# Designing an antibody Fv against a polyhydroxyalkanoic acid system protein

The target, a polyhydroxyalkanoic acid system protein from Bradymonadaceae: MADITIRRAHGMDHAEAKDKVHQIVDDLDYVDTAKWNGDGTKADIKGKGFKGDVAVTDTELVVNINLKLFAKPLKGKIEDQINKRMDSYFA

The starting heavy (HC) and light (LC) chains, each numbered sequentially: VH: EVKLEESGGGLVQAGGSMKLSCVASGFTIKNHEMNWVRQSPEKGLEWVAEIDSDNNTTATHYAESVKGRFSISRDDSRSTVYLQMNNLRAEDTGIYYCTRDGDYDSDDFMYWGQGTSVTVSS VL: DIVLTQSPASLAVSPGQRATISCRPSESLDDGPLNVLNWFQQKPGQPPKLLIYAAKYLDSGVPARFTGSGSGTDFSLNIHPMEEDDIAMYFCQQEVGHPETFGGGTKLEIK

Backbone model:
């Protein structure tokens, strides 16, 4: 079970949503690597103290994050920051 | 039980080369971030190099002070991580620790070996 | 790189009294989602051992006489009451920036 799971309906067409999710991942300074699948709809992401995945479907964005021990107390802060970034791109 | 045992240190002349080994047991090394951290009286603790394949590819990273001179590698069949050190300088003198990151399911933050001593003389 | 400045470099404290060690990062550790400062203890002939993670959380098995506090650019480790078993070097460490860096250390002794 992931430490953080975010599901958000995007309400736009798939190509537009896909473009925006790539921008969000590129804008996250603390992501060290992002490895996209062949059609660009899912990425494995990793940074200091975390790993996870981001996926865009026809209807929603799904983010799953796992945290190492030193980062687990910051779960709520991390979740809030991800939601704020999504708000700026999808609202 | 996770254990890390470093070896290969000793005395070496400036400009010389040395290869350190870190034998690991109790886990599969390719599933973890493995590091070398060194300690000297002058600079204290200093991260040196990292090898990680947790993201489907092997990635290596180095401190600027050692980039181009040091190379981290691993041999999964021998459960061993290596640090090849070339063109050694006096400031490379110190105790070299092998470390492994903590698990996502573990209370342990990271694991440290006992260290191996490297002395670079001129 | 983020430089961690520890003070004092050496500290002598009577048993039962309070020891306070400071760690000051060169830039704020509050600016990202993972503003983590850790504290390590190192006894002679041993590798460092984690005491406190994420500024204030005790690692398993660490006595309650250790407390961590602070945020941003000002962090401290407090030991009260001081015991002879606490004679060691103490290091702060950050994992917010690349590369991870350590403080220069504080030698804690019995007065």
């Amino acid at each position: 079970m992931a430490d953080i799971t975010i599901r958000r309906a995007h309400g736009m067409d798939h190509a537009e949503a896909k473009d925006k999710v790539h921008q969000i991942v590129d804008d996250l300074d603390y992501v060290d690597t992002a490895k996209w699948n062949g059609d660009g709809t899912k990425a494995d992401i990793k940074g200091k103290g975390f790993k996870g995945d981001v996926a865009v479907t026809d209807t929603e964005l799904v983010v799953n994050i796992n945290l190492k021990l030193f980062a687990k107390p910051l779960k709520g802060k991390i979740e809030d920051q991800i939601n704020k970034r999504m708000d700026s791109y999808f609202a | 039980e996770v254990k890390l045992e470093e070896s290969g240190g000793g005395l070496v002349q400036a400009g010389g080369s040395m290869k350190l080994s870190c034998v690991a047991s109790g886990f599969t090394i390719k599933n973890h971030e493995m590091n070398w951290v060194r300690q000297s009286p002058e600079k204290g603790l200093e991260w040196v190099a990292e090898i990680d394949s947790d993201n489907n590819t092997t990635a290596t990273h180095y401190a600027e002070s050692v980039k181009g001179r040091f190379s981290i590698s691993r041999d999964d069949s021998r459960s061993t991580v290596y640090l090849q050190m070339n063109n050694l300088r006096a400031e490379d003198t110190g105790i070299y620790y092998c470390t492994r990151d903590g698990d996502y399911d573990s209370d342990d933050f990271m694991y440290w070996g006992q260290g191996t001593s490297v002395t670079v003389s001129s | 790189d983020i430089v961690l400045t520890q003070s004092p470099a050496s500290l002598a404290v009577s048993p039962g009294q309070r020891a306070t060690i400071s760690c000051r990062p060169s830039e704020s550790l509050d600016d990202g989602p993972l503003n983590v400062l850790n504290w390590f203890q190192q006894k002679p002939g041993q590798p460092p051992k984690l005491l406190i993670y994420a500024a204030k959380y005790l690692d398993s098995g660490v006595p309650a006489r250790f407390t961590g506090s602070g945020s941003g650019t000002d962090f401290s480790l407090n030991i009260h009451p001081m015991e002879e078993d606490d004679i060691a070097m103490y290091f702060c460490q950050q994992e917010v920036g690349h590369p991870e860096t350590f403080g220069g250390g504080t030698k804690l002794e019995i007065k």

All structures and binding effects described here are computed, not measured in a laboratory.

## HC D54Y + LC P99T

HC Asp54 in CDR-H2 only grazes target Lys46, and LC Pro99 in CDR-L3 has no lasting contact. What happens with tyrosine and threonine here?

Predicted affinity increases, and this variant becomes the best design so far. Tyr54 lies against target Asp44, Ile45 and Lys46, while Thr99 makes no stable contact. The broad ring covering this strand is the likelier cause, although the replacements are not tested separately.

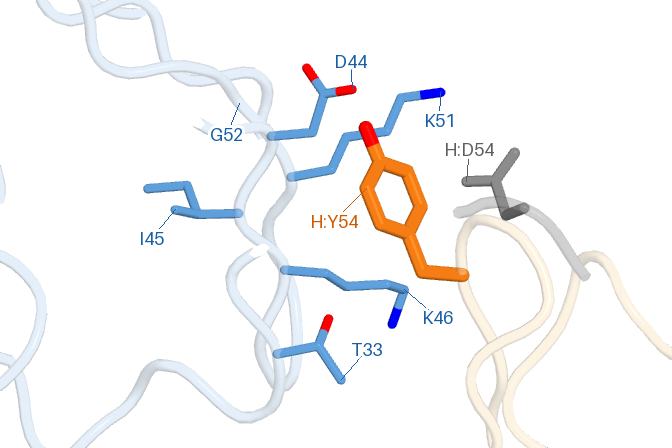
HC D54Y beside target Asp44, Ile45 and Lys46, with the old side chain gray, the new one orange and the target blue. Dashes in these pictures mark polar contacts in a single prediction; some don't hold up in repeat predictions, and the text doesn't count them.

## LC N35E + LC Y53W

LC Asn35 in CDR-L1 brushes target Leu74, while framework LC Tyr53 rests on target Leu69, Phe70 and Pro73. How do an acid and a larger ring fare?

Predicted binding is weaker, so both are dropped. Trp53 loses Pro73, and Glu35 remains at the edge of Leu74. Tryptophan may fit this nonpolar patch less well, and a charge gains little beside leucine.

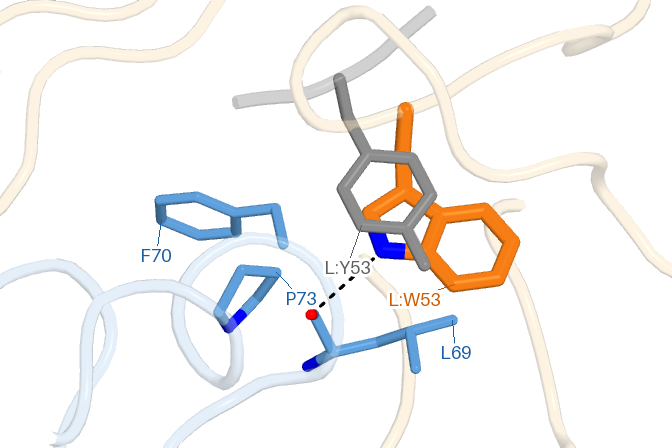
LC Y53W with target Leu69, Phe70 and Pro73.

## LC P33V + LC E95L

LC Pro33 in CDR-L1 contacts target Tyr30, Lys77, Ile78 and Gln81; LC Glu95 in CDR-L3 lies against target Lys48. What do two branched, nonpolar side chains do?

The variant is predicted to bind more tightly, and both replacements are kept. Val33 retains proline's partners except Gln81. Leu95 adds target Phe70, which HC Phe109 releases. Leucine plausibly suits that ring better than a carboxylate does, though valine may also contribute.

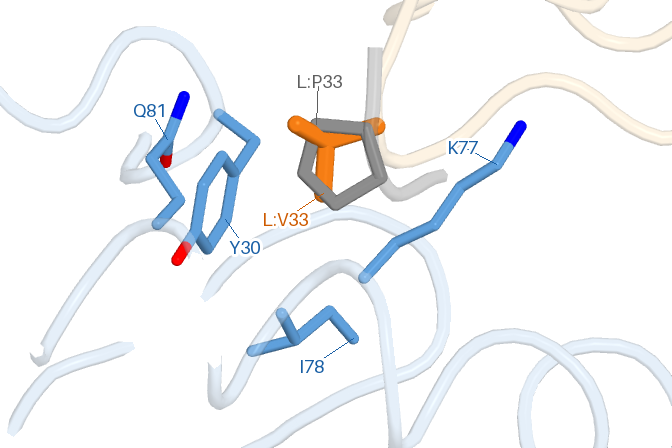
LC P33V with target Tyr30, Lys77, Ile78 and Gln81.

## HC G102P + LC L34Q

HC Gly102 in CDR-H3 skims target Lys68, and LC Leu34 sits among target Tyr30, Phe50, Leu74 and Ile78. What follows from proline and glutamine?

Predicted affinity decreases, and neither is retained. Pro102 reaches target Phe70, but Gln34 only grazes Tyr30, and LC Gly32 loses its backbone hydrogen bond to target Lys77. A polar amide probably suits this hydrophobic cluster poorly.

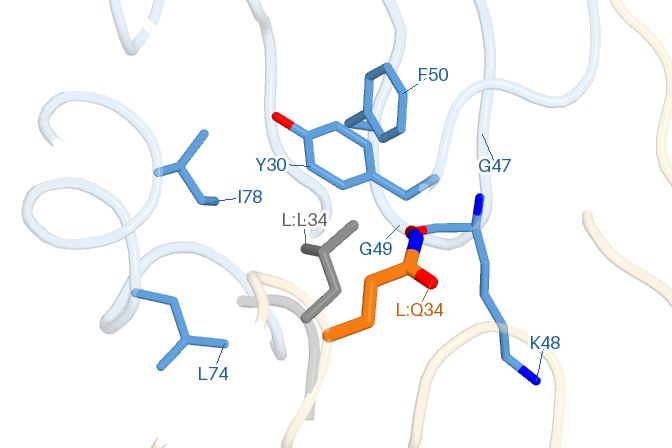
LC L34Q with target Tyr30, Phe50, Leu74 and Ile78.

## HC D101N + LC Y53E

HC Asp101 forms a salt bridge with target Lys68, and LC Tyr53 covers target Leu69, Phe70 and Pro73. What if one site loses a charge and the other gains one?

This variant is predicted to bind more weakly and is set aside. Asn101 has no lasting contact, Glu53 keeps only Phe70, and HC Tyr104 loses its backbone hydrogen bond to target Lys72. Both the missing charge pair and the reduced nonpolar cover could matter.

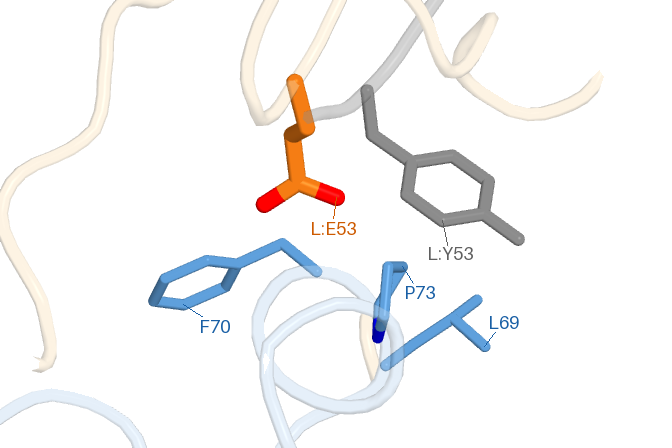
LC Y53E with target Leu69, Phe70 and Pro73.

## HC Y54W + HC G102N + HC Y104E + LC A54L

HC Tyr54 covers target residues 44–46 and Lys51, and HC Gly102 skims target Lys68. HC Tyr104 contacts target Phe50, Lys51 and residues 66–68, while LC Ala54 touches target Pro73. How does the interface respond?

Predicted binding is far weaker, and the variant is discarded. Trp54, Asn102 and Leu54 all find new partners, but Glu104 keeps only glancing contacts. Losing the extensively packed Tyr104 ring is the likeliest cause, though it is not isolated.

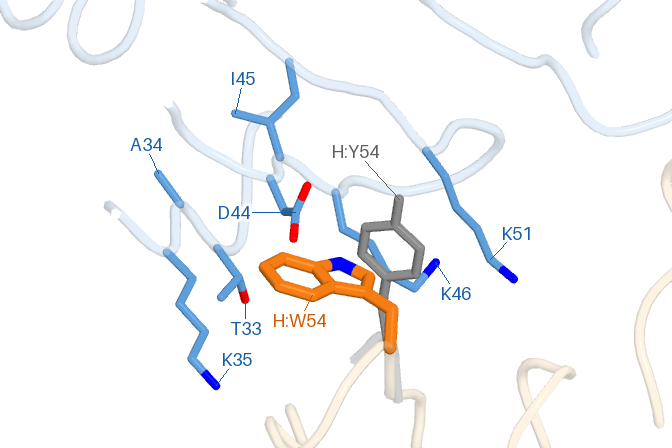
HC Y54W with target Thr33, Lys35, Asp44, Ile45, Lys46 and Lys51.

## HC N55R + LC Y53S

HC Asn55 hydrogen-bonds to target Asp44, and LC Tyr53 rests on target Leu69, Phe70 and Pro73. What comes of arginine and serine?

Predicted affinity falls, so the best design so far stands. Arg55 forms a salt bridge with Asp44, but Ser53 scarcely reaches tyrosine's partners. The lost packing seems to outweigh any benefit from the charge pair.

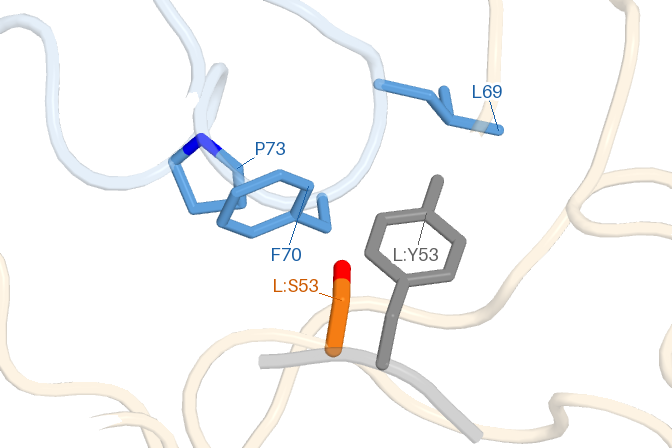
LC Y53S with target Leu69, Phe70 and Pro73.

## HC D101E + LC G97R

HC Asp101 pairs with target Lys68, and LC Gly97 in CDR-L3 grazes target Lys48. Do longer side chains make a difference?

Predicted binding is about the same, and neither is adopted. Glu101 bridges both lysines, and Arg97 hydrogen-bonds to the backbone of target Asp29. These extra bonds may only repay the cost of immobilizing flexible side chains.

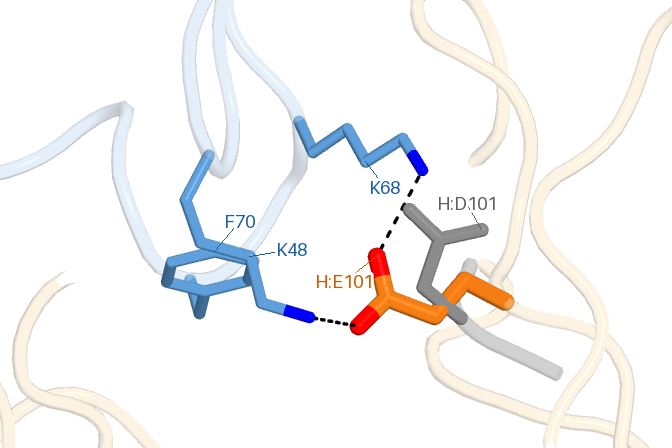
HC D101E with target Lys48, Lys68 and Phe70.

## HC E33D + HC N55A

HC Glu33 in CDR-H1 forms a salt bridge with target Lys68, and HC Asn55 bonds to target Asp44. What does shortening both do?

Predicted affinity holds roughly steady, and the variant is not kept. Asp33 preserves the bridge. Ala55 loses its contact, and neighboring HC Tyr54 releases target Asp44 and Ile45. The contacts do not explain why these losses cost so little.

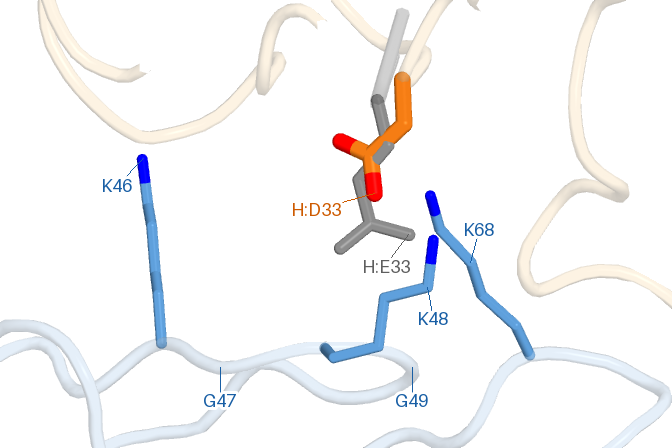
HC E33D with target Lys46, Lys48 and Lys68.

## HC Y54S + LC D30I + LC Y53K + LC Y57L

HC Tyr54 covers target residues 44–46 and Lys51, and LC Asp30 brushes target Lys77. LC Tyr53 and LC Tyr57 share target Pro73, with Tyr53 also on Leu69 and Phe70. What happens when all four change?

The variant is predicted to bind far more weakly and is dropped. It cannot be placed reliably on the target, so its contacts are unknown. Removing three rings may strip away too much packing surface.

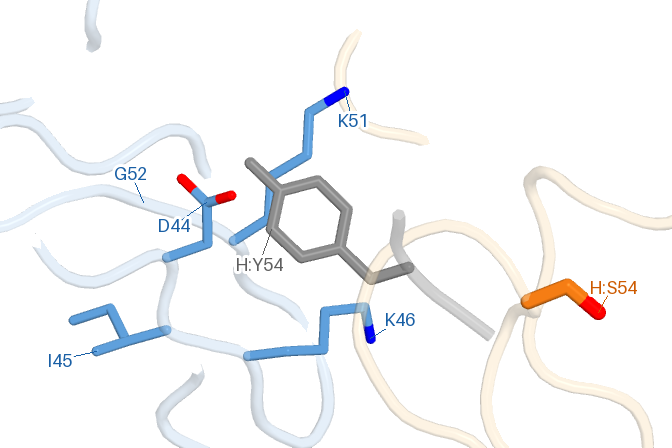
HC Y54S, laid onto the earlier design's pose, with target Asp44, Ile45, Lys46 and Lys51.

## HC E33D + LC Y57N

HC Glu33 pairs with target Lys68, and LC Tyr57 in CDR-L2 leans on target Pro73. How do smaller residues perform?

Predicted binding is essentially unchanged, and the best design so far stays. Asp33 and Asn57 keep those same partners, suggesting that neither contact needs the larger side chain.

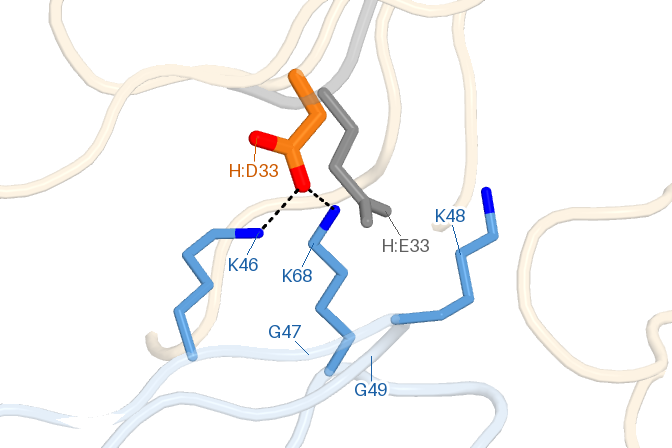
HC E33D with target Lys46, Lys48 and Lys68.

## LC L29D + LC A54F

LC Leu29 grazes target Lys77, and LC Ala54 touches target Pro73. What do an acid and a ring bring?

Predicted affinity decreases, and both are left behind. Phe54 adds target Leu74, but Asp29 makes no stable contact, and LC Leu34 loses target Phe50 and Ile78. Either replacement might unsettle CDR-L1.

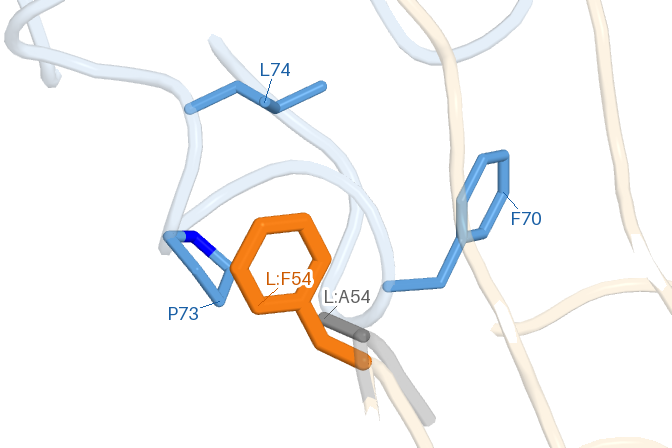
LC A54F with target Phe70, Pro73 and Leu74.

## HC Y54W + LC L34I + LC N38L + LC Y57W

HC Tyr54 covers target residues 44–46 and Lys51, and LC Leu34 contacts target Tyr30, Phe50, Leu74 and Ile78. LC Asn38 skims target Phe70, and LC Tyr57 meets target Pro73. How does this largely conservative set fare?

Predicted binding is weaker, and the set is rejected. Trp54 trades Lys51 for target Thr33, Trp57 keeps Pro73, and Leu38 has no lasting contact. Ile34 loses Tyr30 and Leu74, hinting that shape matters here as well as hydrophobicity.

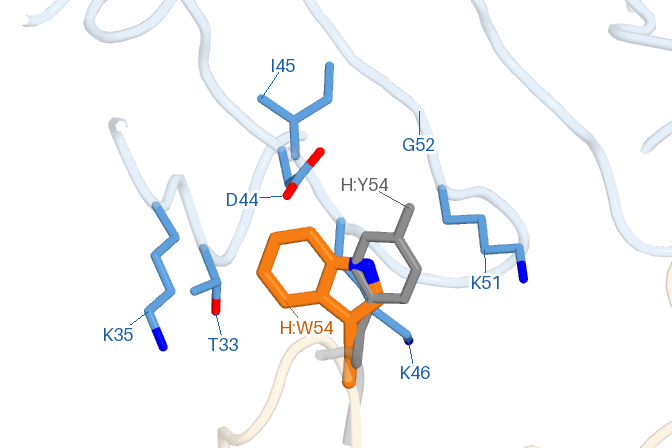
HC Y54W with target Thr33, Asp44, Ile45, Lys46 and Lys51.

## HC E33L + HC Y54H + LC L34V + LC Y53W

HC Glu33 pairs with target Lys68, and HC Tyr54 covers target residues 44–46 and Lys51. LC Leu34 sits in the cluster around target Phe50, and LC Tyr53 on the patch around target Pro73. What does replacing them together do?

Predicted affinity drops sharply, and nothing is carried forward. No dependable binding arrangement emerges. Disturbing several anchors at once is a plausible cause, but none can be singled out.

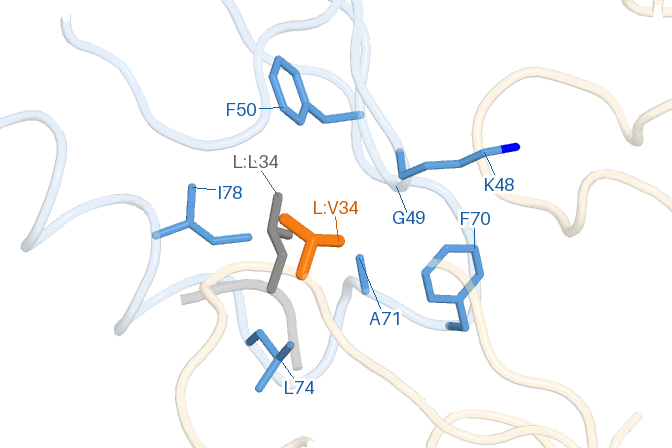
LC L34V with target Phe50, Phe70, Leu74 and Ile78.

## HC N55Y + LC V33Y + LC Y53Q + LC L95Q

HC Asn55 bonds to target Asp44, and LC Val33 contacts target Tyr30, Lys77 and Ile78. LC Tyr53 and LC Leu95 both touch target Phe70, among other partners. What do two tyrosines and two glutamines change?

Predicted binding is much weaker, so the variant is abandoned. The antibody shifts on the target. Tyr55 rests on Asp44 and Tyr33 bonds to target Gln81, but Gln53 loses target Leu69 and Pro73, and Gln95 loses Phe70. The amides probably serve this nonpolar patch poorly, and the added bulk may contribute to the shift.

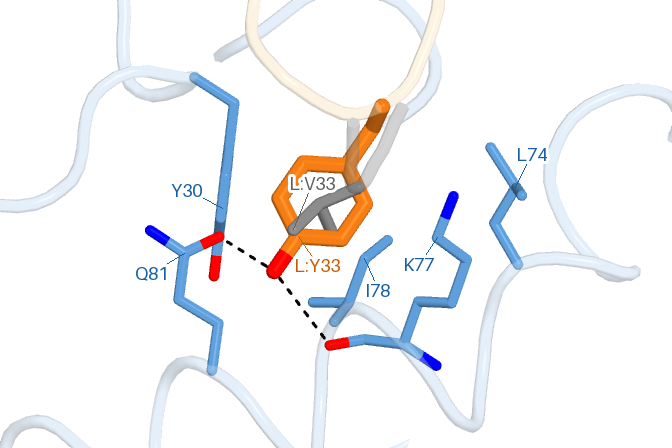
LC V33Y with target Tyr30, Lys77, Ile78 and Gln81.

## HC E33D + HC D52N + LC N35H + LC D59Y

HC Glu33 and HC Asp52 pair with target Lys68 and Lys46, respectively. LC Asn35 grazes target Leu74, and LC Asp59 grazes target Leu69. How does this combination do?

Predicted affinity increases, making this the best design so far. Asp33 bridges both lysines, Asn52 hydrogen-bonds to target Asp32, His35 bonds to target Tyr30, and Tyr59 rests on Leu69. HC Ala59 and HC His61 also meet Asp32, perhaps because neutralizing HC position 52 eases repulsion. E33D accompanied no gain earlier, so the other replacements probably matter.

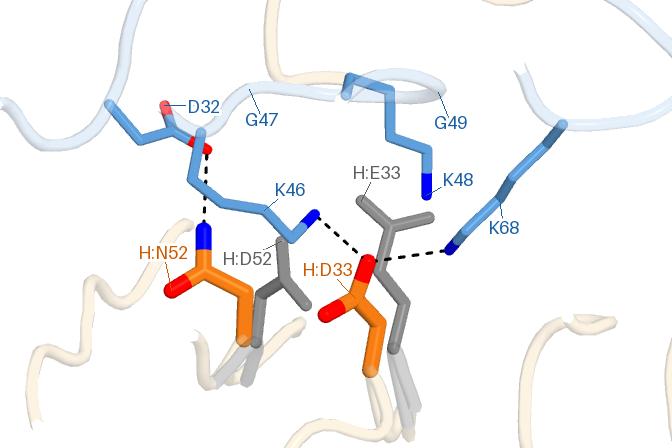
HC E33D and HC D52N with target Asp32, Lys46, Lys48 and Lys68.

## LC V36I + LC G97R

LC Val36 contacts target Phe70 and Leu74, while LC Gly97 skims target Tyr30 and Lys48. What does enlarging them do?

The variant is predicted to bind about as tightly and is not adopted. Ile36 keeps the same partners. Arg97 pairs with target Asp29 and lies against Tyr30, but HC Asp101 loses a salt bridge to Lys48, possibly offsetting the gain.

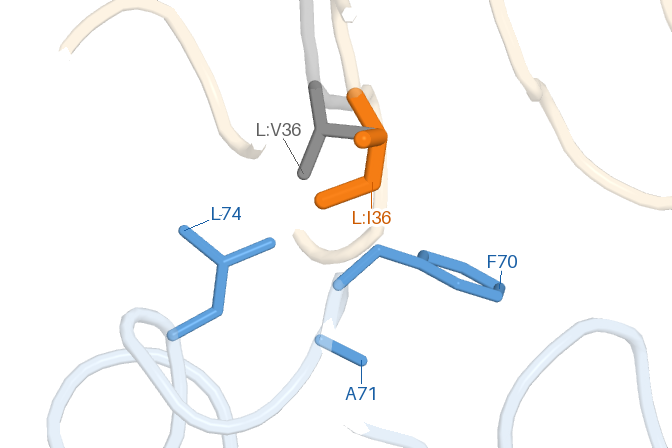
LC V36I with target Phe70, Ala71 and Leu74.

## The final design and what the predictions favor

The best design overall carries HC E33D + D52N + D54Y and LC P33V + N35H + D59Y + E95L + P99T. It is predicted to bind far more tightly than the start, with moderate confidence in the modelled interface.

Its sequences: VH: EVKLEESGGGLVQAGGSMKLSCVASGFTIKNHDMNWVRQSPEKGLEWVAEINSYNNTTATHYAESVKGRFSISRDDSRSTVYLQMNNLRAEDTGIYYCTRDGDYDSDDFMYWGQGTSVTVSS VL: DIVLTQSPASLAVSPGQRATISCRPSESLDDGVLHVLNWFQQKPGQPPKLLIYAAKYLYSGVPARFTGSGSGTDFSLNIHPMEEDDIAMYFCQQLVGHTETFGGGTKLEIK

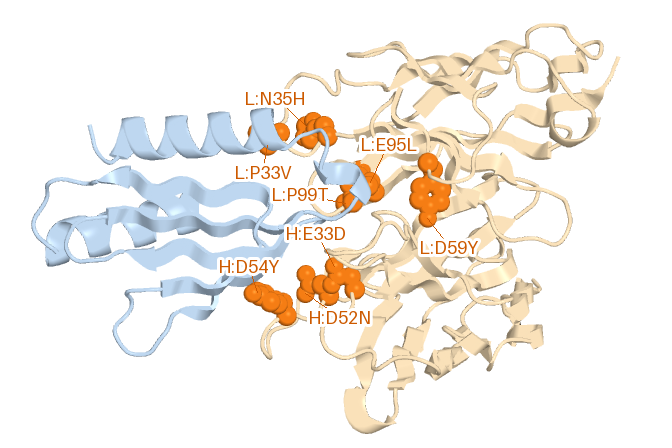
The final complex, with the target pale blue, the binder pale orange and side chains that differ from the start as orange spheres.

The predictions favor tyrosine at HC 54 over the target's Asp44–Lys46 strand, at HC 104 against target Phe50 and residues 66–68, and at LC 53 against target Leu69 and Pro73. They also favor leucine at LC 34 by target Phe50 and Ile78, and at LC 95 by target Phe70, with a compact nonpolar residue at LC 33.

Acids at HC 33, HC 101 and LC 100 complement target Lys46, Lys48 and Lys68, while a neutral hydrogen-bonding residue at HC 52 appears to suit target Asp32. HC 55, LC 57 and LC 97 seem more tolerant.

Because replacements always come in groups, these preferences remain inferences. They argue against small or polar substitutes at the packing anchors, against tryptophan in place of tyrosine at HC 54 or LC 53, and against giving up established packing for an extra salt bridge.